The target was a STAS domain-containing protein from an Acidobacteriota bacterium, possibly just one domain of the full protein. The site spanned two helical stretches and the loops following them, and the binder was a 117-residue nanobody.

Target sequence: MGQTTLRISVQEEPKLITLKLEGRLAGASTTELDRAWRSLVPALGSRLLCVDLCDVTYMDAAGMQLLAEIHRKTNADLVADTPLTKYFAEEARRSSWKGKKQGG

Starting nanobody: QVQLVESGGGLVQAGDSLRLSCAASGRTDDVEALGWFRQAPGKERERVASINVETGATDYADSVKGRFTISRDNAKRTLYLQMNTLKPEDTAVYYCAARTEYEDPYWGQGTQVTVSS

Computed backbone of the complex, before any changes:
Amino acid sequence: MGQTTLRISVQEEPKLITLKLEGRLAGASTTELDRAWRSLVPALGSRLLCVDLCDVTYMDAAGMQLLAEIHRKTNADLVADTPLTKYFAEEARRSSWKGKKQGG
Amino acid sequence: QVQLVESGGGLVQAGDSLRLSCAASGRTDDVEALGWFRQAPGKERERVASINVETGATDYADSVKGRFTISRDNAKRTLYLQMNTLKPEDTAVYYCAARTEYEDPYWGQGTQVTVSS
Repeated sequence: MGQTTLRISVQEEPKLITLKLEGRLAGASTTELDRAWRSLVPALGSRLLCVDLCDVTYMDAAGMQLLAEIHRKTNADLVADTPLTKYFAEEARRSSWKGKKQGG
Repeated sequence: QVQLVESGGGLVQAGDSLRLSCAASGRTDDVEALGWFRQAPGKERERVASINVETGATDYADSVKGRFTISRDNAKRTLYLQMNTLKPEDTAVYYCAARTEYEDPYWGQGTQVTVSS
């Protein structure tokens, strides 16, 4: 099965764009997310960004750092509905409230 | 440096509303986000709400969504937290925070909010 695969979907609404993530946010897949959100930001306009983590099954340190950076730069809502994904979301939010020391 | 001074805390009953204010002064041009955190006795400080200075985007902890509203008045350099439908679980010291790109956040000294049942 594709345990190293991350699927990224974009859902657009009048005031909100959602990046839905499915699978593992780790290793090379963080480059895919980084590319996607950086392409999206210029087109946001006044719309808000949401990152949907509900189907994320794993996240490594690089993935967490990227998620924190997205939240730091955009205040993106981080949507989560299980203990595991709520842990990921809250750790990303907490990390975004530290200075540049997160990447050291 | 950024100086933050909170006000507006107090003792209220469950179901009441309360509005917190945070006056910001000093070198605020580096501030990327402003936020409210809270800490109950024996617990870690937790994020309640934040607002991105450049975009105005807001973010809320799940426990306060729909009840609390963060806002700011740029002309007065003041951050607000409107707290509606207060619950005993909201009892905490509330802190204003300012996040910059390079340093740990600046914090106010906090204001006590106590919600009795």

All structures and outcomes here were computed predictions, with nothing measured. Numbering runs sequentially along each chain rather than following an antibody scheme.

In the starting model, the nanobody's Ala33, Phe37, Ser50, Ala97, Arg99 and Pro105 packed around the target's Trp97. CDR2 met target Asn75, while acidic binder side chains paired with target Arg72, Lys73, Arg93 and Lys100. Each mutant was built on and compared with the best design so far, called the parent.

The A33S/G35A pair made for a worse predicted binder. In the parent's CDR1, Ala33 rested against target Trp97 and Gly35 grazed it. Added polarity or bulk may have disturbed the ring's seat, but the mutant gave no reliable pose to check.

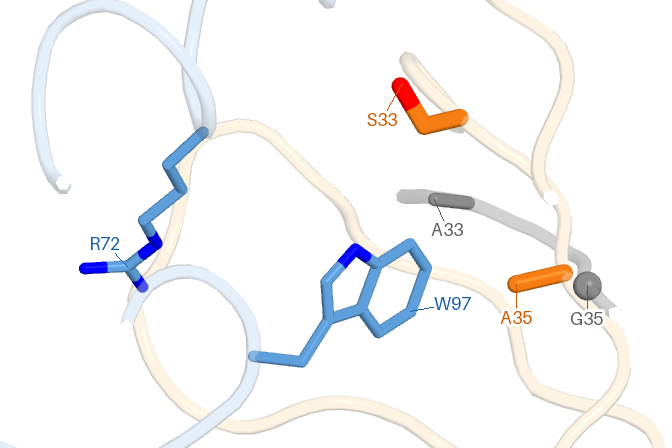
A33S and G35A near target Arg72 and Trp97, with old side chains gray, new ones orange and target residues blue. Each close-up shows one of several predicted models, with close polar atoms joined by dashes; the text counts only contacts that most of the models share.

L34M with T100E seemed to favor complex formation in the model, and this mutant became the parent. CDR1 position 34 only brushed target Trp97 either way. In CDR3, Thr100 had made a backbone hydrogen bond to target Arg72, whereas Glu100 found no lasting partner. Elsewhere, binder Tyr102 gained packing and a hydrogen bond with target Glu69, while binder Glu32 lost its salt bridge to Arg72. The benefit may have been indirect and could not be assigned to either mutation.

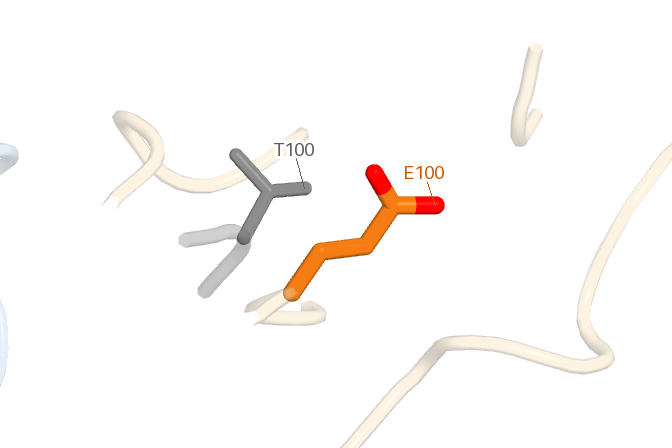
T100E, with no target residue close enough to be drawn.

The Y102D/E103D mutant was predicted to perform on par with the parent, which was kept. In CDR3, Asp102 gave up the tyrosine's packing and its hydrogen bond to target Glu69, keeping the backbone bond to target Lys100. The shorter Asp103 lost a salt bridge to target Lys101. These side-chain contacts were apparently dispensable, or offset by extra negative charge near a basic surface.

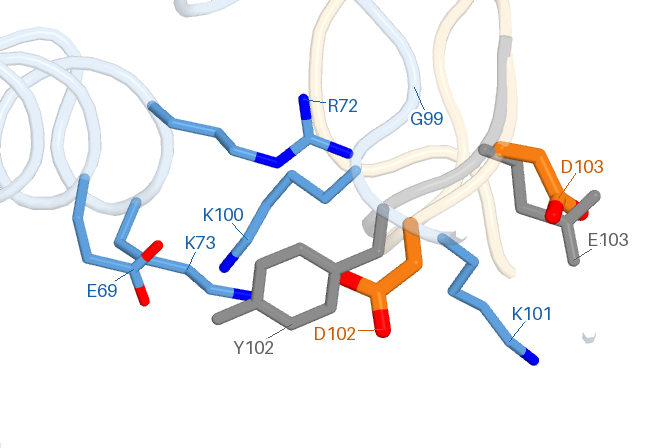
Y102D and E103D with target Glu69, Arg72, Lys73, Lys100 and Lys101.

For R99G with Y102F, the prediction was a large loss of affinity. Arg99 in CDR3 had lain against target Arg72 and Trp97 and hydrogen-bonded to the backbone of Arg72 and Ser96. Glycine has no side chain to do this, and Phe102 lacked the hydroxyl for bonding to target Glu69. No dependable pose emerged to show which loss mattered.

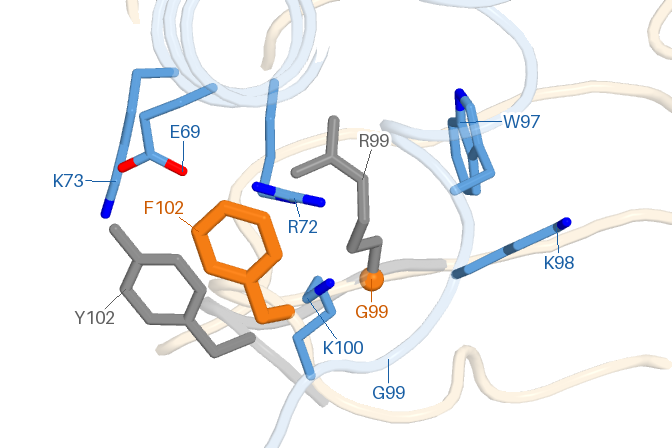
R99G and Y102F laid onto the parent's pose, near target Glu69, Arg72 and Trp97.

There was reason to expect much weaker binding from S50V with Y102D. Ser50 in CDR2 had hydrogen-bonded to target Asn75 while touching Trp97, and valine replaces that hydroxyl with a branched, nonpolar group. Since Y102D had been tolerated alongside E103D, S50V was the likelier cause, though the mutant could not be placed with confidence.

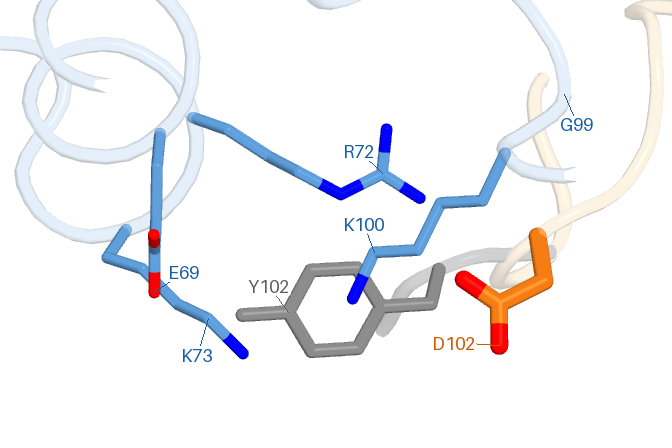
Y102D beside target Glu69, Arg72, Lys73 and Lys100.

R99I with D104S made for a far worse binder in the model, with no trustworthy pose. Isoleucine could offer packing but none of the arginine's side-chain hydrogen bonds to the target backbone. Asp104, also in CDR3, had bonded to the backbone of target Gly99, so the loop may have lost two anchors.

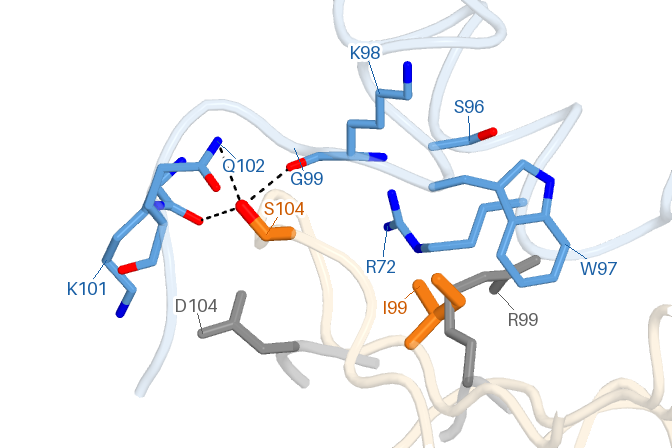
R99I and D104S with target Arg72, Ser96, Trp97 and Gly99.

S50R with D104L seemed to strongly disfavor the modelled complex, and its geometry remained uncertain. A long, positive arginine plausibly fitted poorly where Ser50 had sat between target Asn75 and Trp97, on an already basic surface. Leucine also removed the polar side chain facing target Gly99.

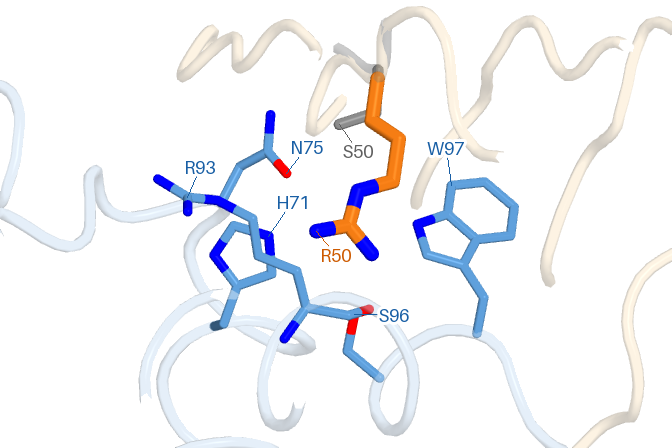
S50R laid onto the parent's pose, near target His71, Asn75, Arg93 and Trp97.

The Y102F/P105I mutant performed worse than the parent in the prediction. Phe102 held none of the tyrosine's contacts steadily, while Ile105 kept the proline's packing on target Trp97 and added Gly99. Binder Glu103 switched its salt bridge from target Lys101 to Arg72, and binder Asp104 lost its bond to Gly99, suggesting an unhelpful rearrangement of CDR3.

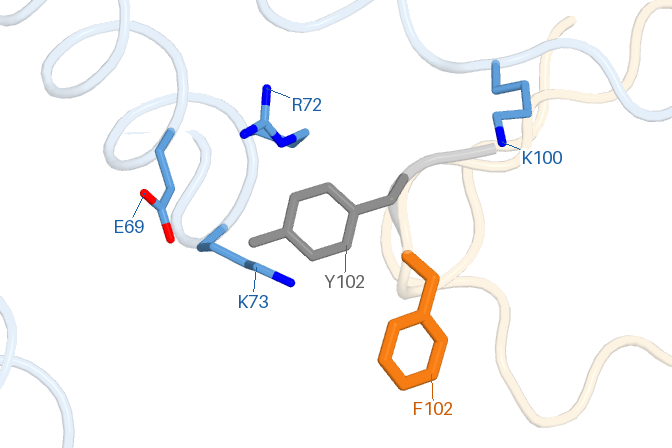
Y102F with target Glu69, Arg72, Lys73 and Lys100.

For D30S with N52L, the predicted outcome was a large gain of affinity, making this the new parent. CDR1 position 30 had no stable contact before or after. In CDR2, Asn52 had bonded to the backbone of target Lys73 and touched Asn75, whereas Leu52 packed against both Thr74 and Asn75. Binder Glu32 regained its salt bridge to target Arg72, and binder Asp59 gained a hydrogen bond to target His71. Nonpolar packing may have suited this spot better, although neither mutation was tested alone.

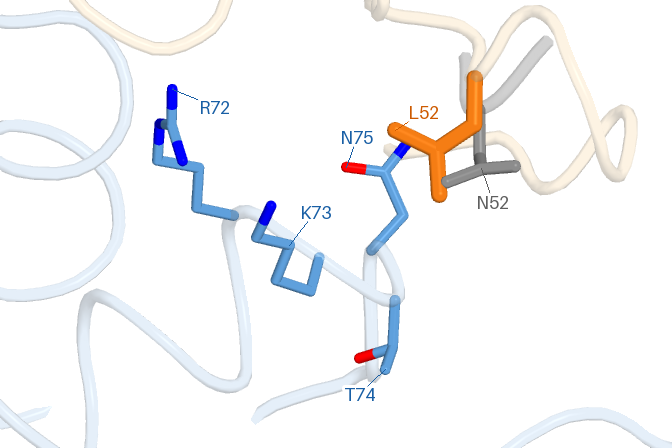
N52L beside target Arg72, Lys73, Thr74 and Asn75.

E32M with R99Y was expected to weaken binding greatly. Methionine could not reproduce Glu32's salt bridge to target Arg72, and a rigid tyrosine probably could not mimic Arg99's combination of packing and backbone bonding. The model found no convincing arrangement for this mutant.

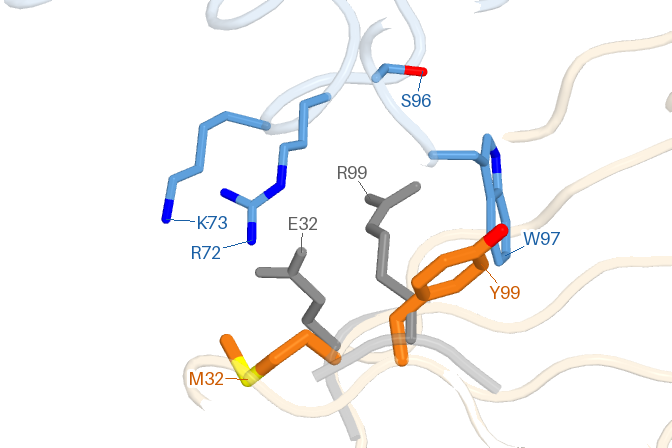
E32M and R99Y laid onto the parent's pose, near target Arg72, Lys73, Ser96 and Trp97.

G35I with Y102W made for a much poorer predicted binder, without a reliable pose. In this parent, Gly35 barely reached target Trp97, and Tyr102 only skimmed target Arg72 and Lys100. Those light contacts did not explain the loss, but the glycine may have been leaving necessary room for the tryptophan.

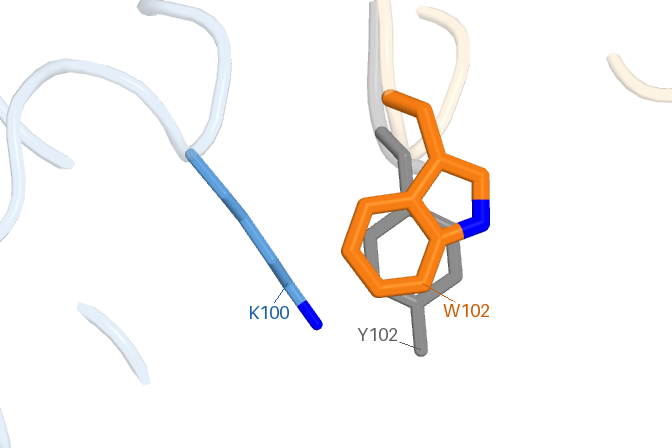
Y102W near target Lys100.

G35V with T58D appeared to strongly disfavor complex formation in the calculation. Val35 now pressed on target Trp97, but binder Ala33 and Ser50 lost their packing against it. CDR2 position 58 remained at the fringe of target Asn75. The valine may have nudged the ring out of its pocket, gaining a contact at its neighbors' expense.

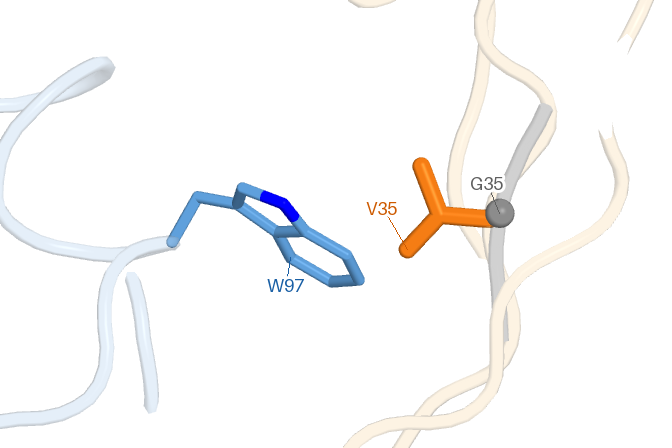
G35V beside target Trp97.

The S50D/E101M mutant was predicted to perform far worse than the parent. Asp50 still hydrogen-bonded to target Asn75 and even added a bond to Trp97, but burying a carboxylate can cost more than such bonds repay. Meanwhile, Met101 in CDR3 forfeited the salt bridge to target Lys73, so either mutation could have been responsible.

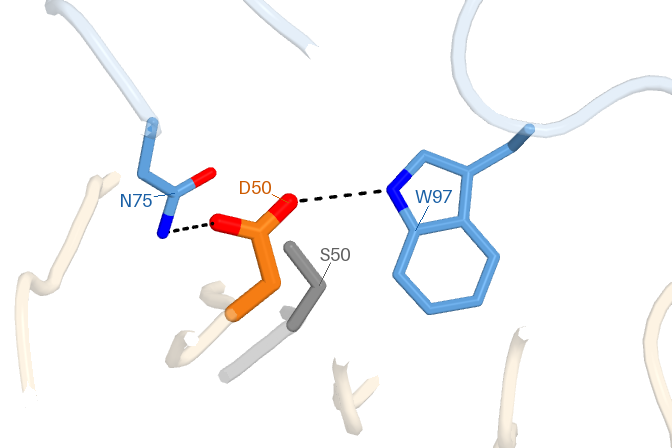
S50D with target Asn75 and Trp97.

For A33G with L52F, the computed result was a large loss of affinity. Gly33 lost most of the alanine's contact with target Trp97. Phe52 extended its packing to target Lys73, but binder Asp59 lost its bond to target His71 and its packing on Asn75. A looser pocket, a CDR2 shifted by the larger ring, or both could account for this.

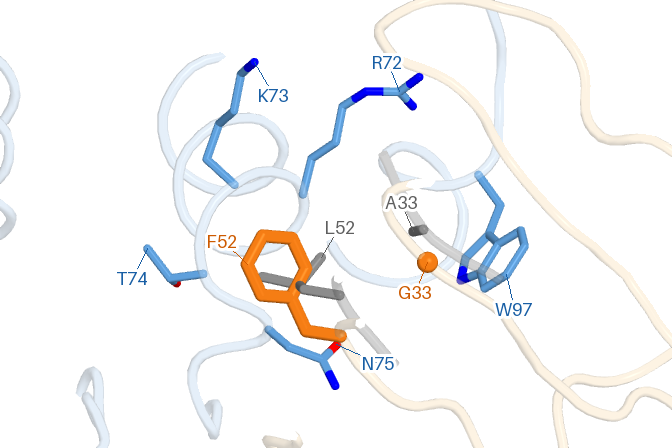
A33G and L52F with target Lys73, Thr74, Asn75 and Trp97.

There was reason to expect much weaker binding from A33I with D59G. Ile33 reached target Asn75 as well as Trp97, but binder Ser50 came off that ring and binder Glu32 lost its salt bridge. In CDR2, Gly59 surrendered the aspartate's hold on target His71. Crowding and a missing anchor may both have contributed.

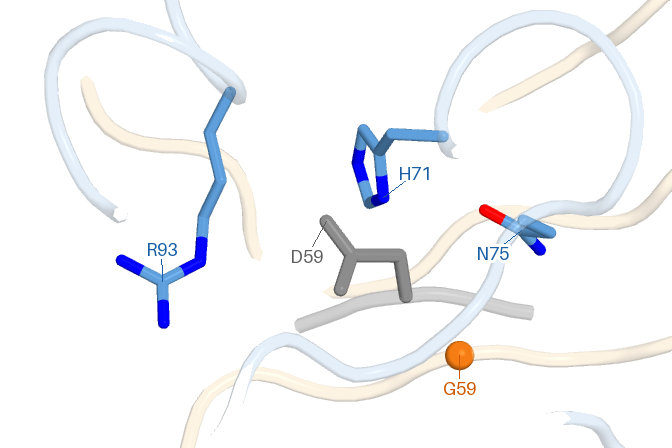
D59G near target His71, Asn75 and Arg93.

G35E with S50F made for a far worse modelled binder. Both positions had bordered target Trp97, but now the nanobody sat differently, with Glu35 lacking a steady partner and Phe50 lying against target Pro83, Leu84 and Tyr87. Presumably the original pocket could not accommodate the added charge and bulk.

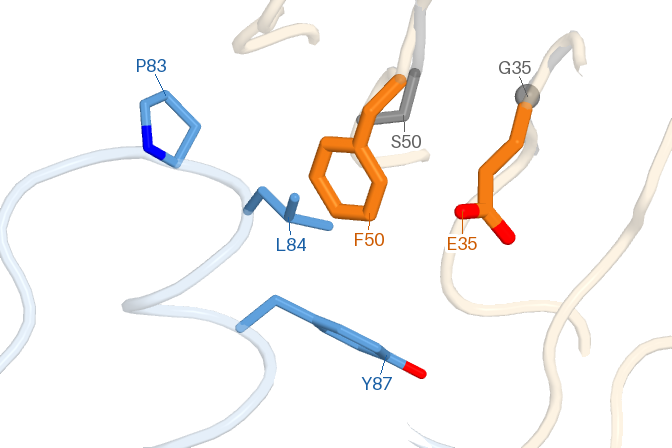
G35E and S50F with the parent laid onto the new pose, near target Pro83, Leu84 and Tyr87.

M34F with L52Q seemed to strongly disfavor the predicted complex. Position 34 still only grazed target Trp97. Gln52 bonded to the backbone of target Arg72 but lost the leucine's packing on Thr74, and binder Asp59 again lost its bond to target His71. This fitted a preference for leucine at 52, though Phe34 might also have disturbed the nanobody's core.

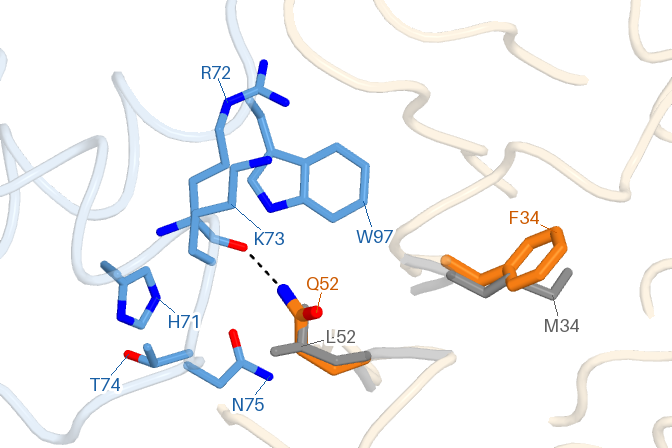
M34F and L52Q with target Arg72, Thr74, Asn75 and Trp97.

The L52D/Y102N mutant fared far worse than the parent in the prediction and yielded no credible pose. Aspartate put a short, charged group where leucine had covered target Thr74 and Asn75. Because Tyr102 had made only glancing contact, lost packing at 52 was a plausible but unproven explanation.

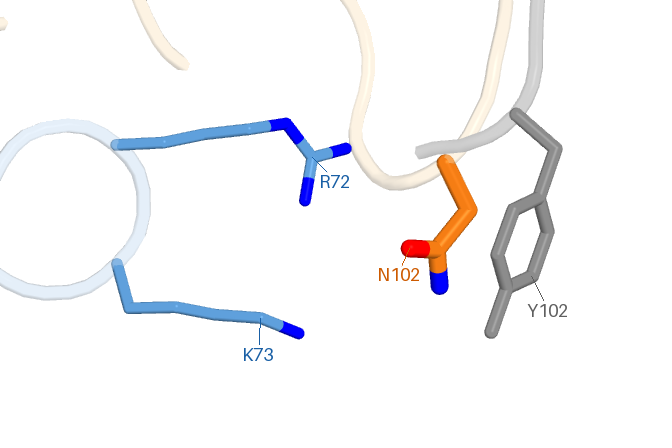
Y102N near target Arg72 and Lys73.

The best design overall carried D30S, L34M, N52L and T100E. It was predicted to bind far better than the start, with moderate confidence in the modelled interface.

Final sequence: QVQLVESGGGLVQAGDSLRLSCAASGRTDSVEAMGWFRQAPGKERERVASILVETGATDYADSVKGRFTISRDNAKRTLYLQMNTLKPEDTAVYYCAAREEYEDPYWGQGTQVTVSS

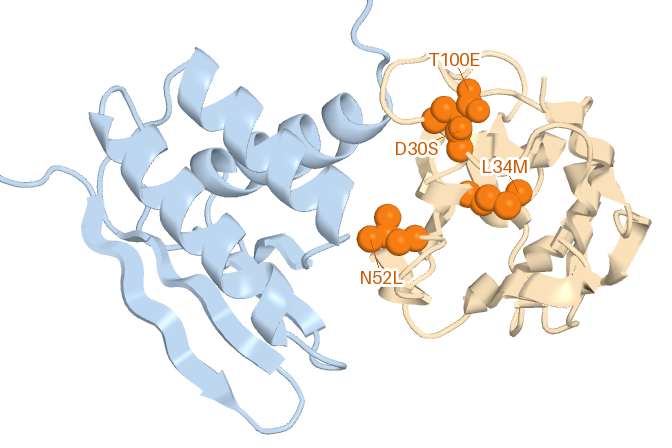
The final complex, with the target pale blue, the binder pale orange and side chains that differ from the start as orange spheres.

For this target, the predictions favored a snug pocket for Trp97, lined by the binder's Ala33, Phe37, Ser50, Arg99 and Pro105, with Gly35 leaving room. Position 50 appeared to need a small, neutral hydrogen-bonding group for target Asn75, and position 99 an arginine that both packed and reached the target backbone. Next to the pocket, they favored a medium-sized aliphatic side chain, Leu52, over target Thr74 and Asn75. Acidic binder residues completed the rim, with Glu32, Asp59, Glu101 and Asp104 meeting target Arg72, His71, Lys73 and Gly99, respectively.

Since the mutations came in pairs, these preferences remain inferences. The predictions argued against enlarging binder positions 35 or 50, replacing Ala33 or Arg99, putting polar or aromatic groups at 52, and stripping the rim of its acids, even when the new side chain made an extra contact.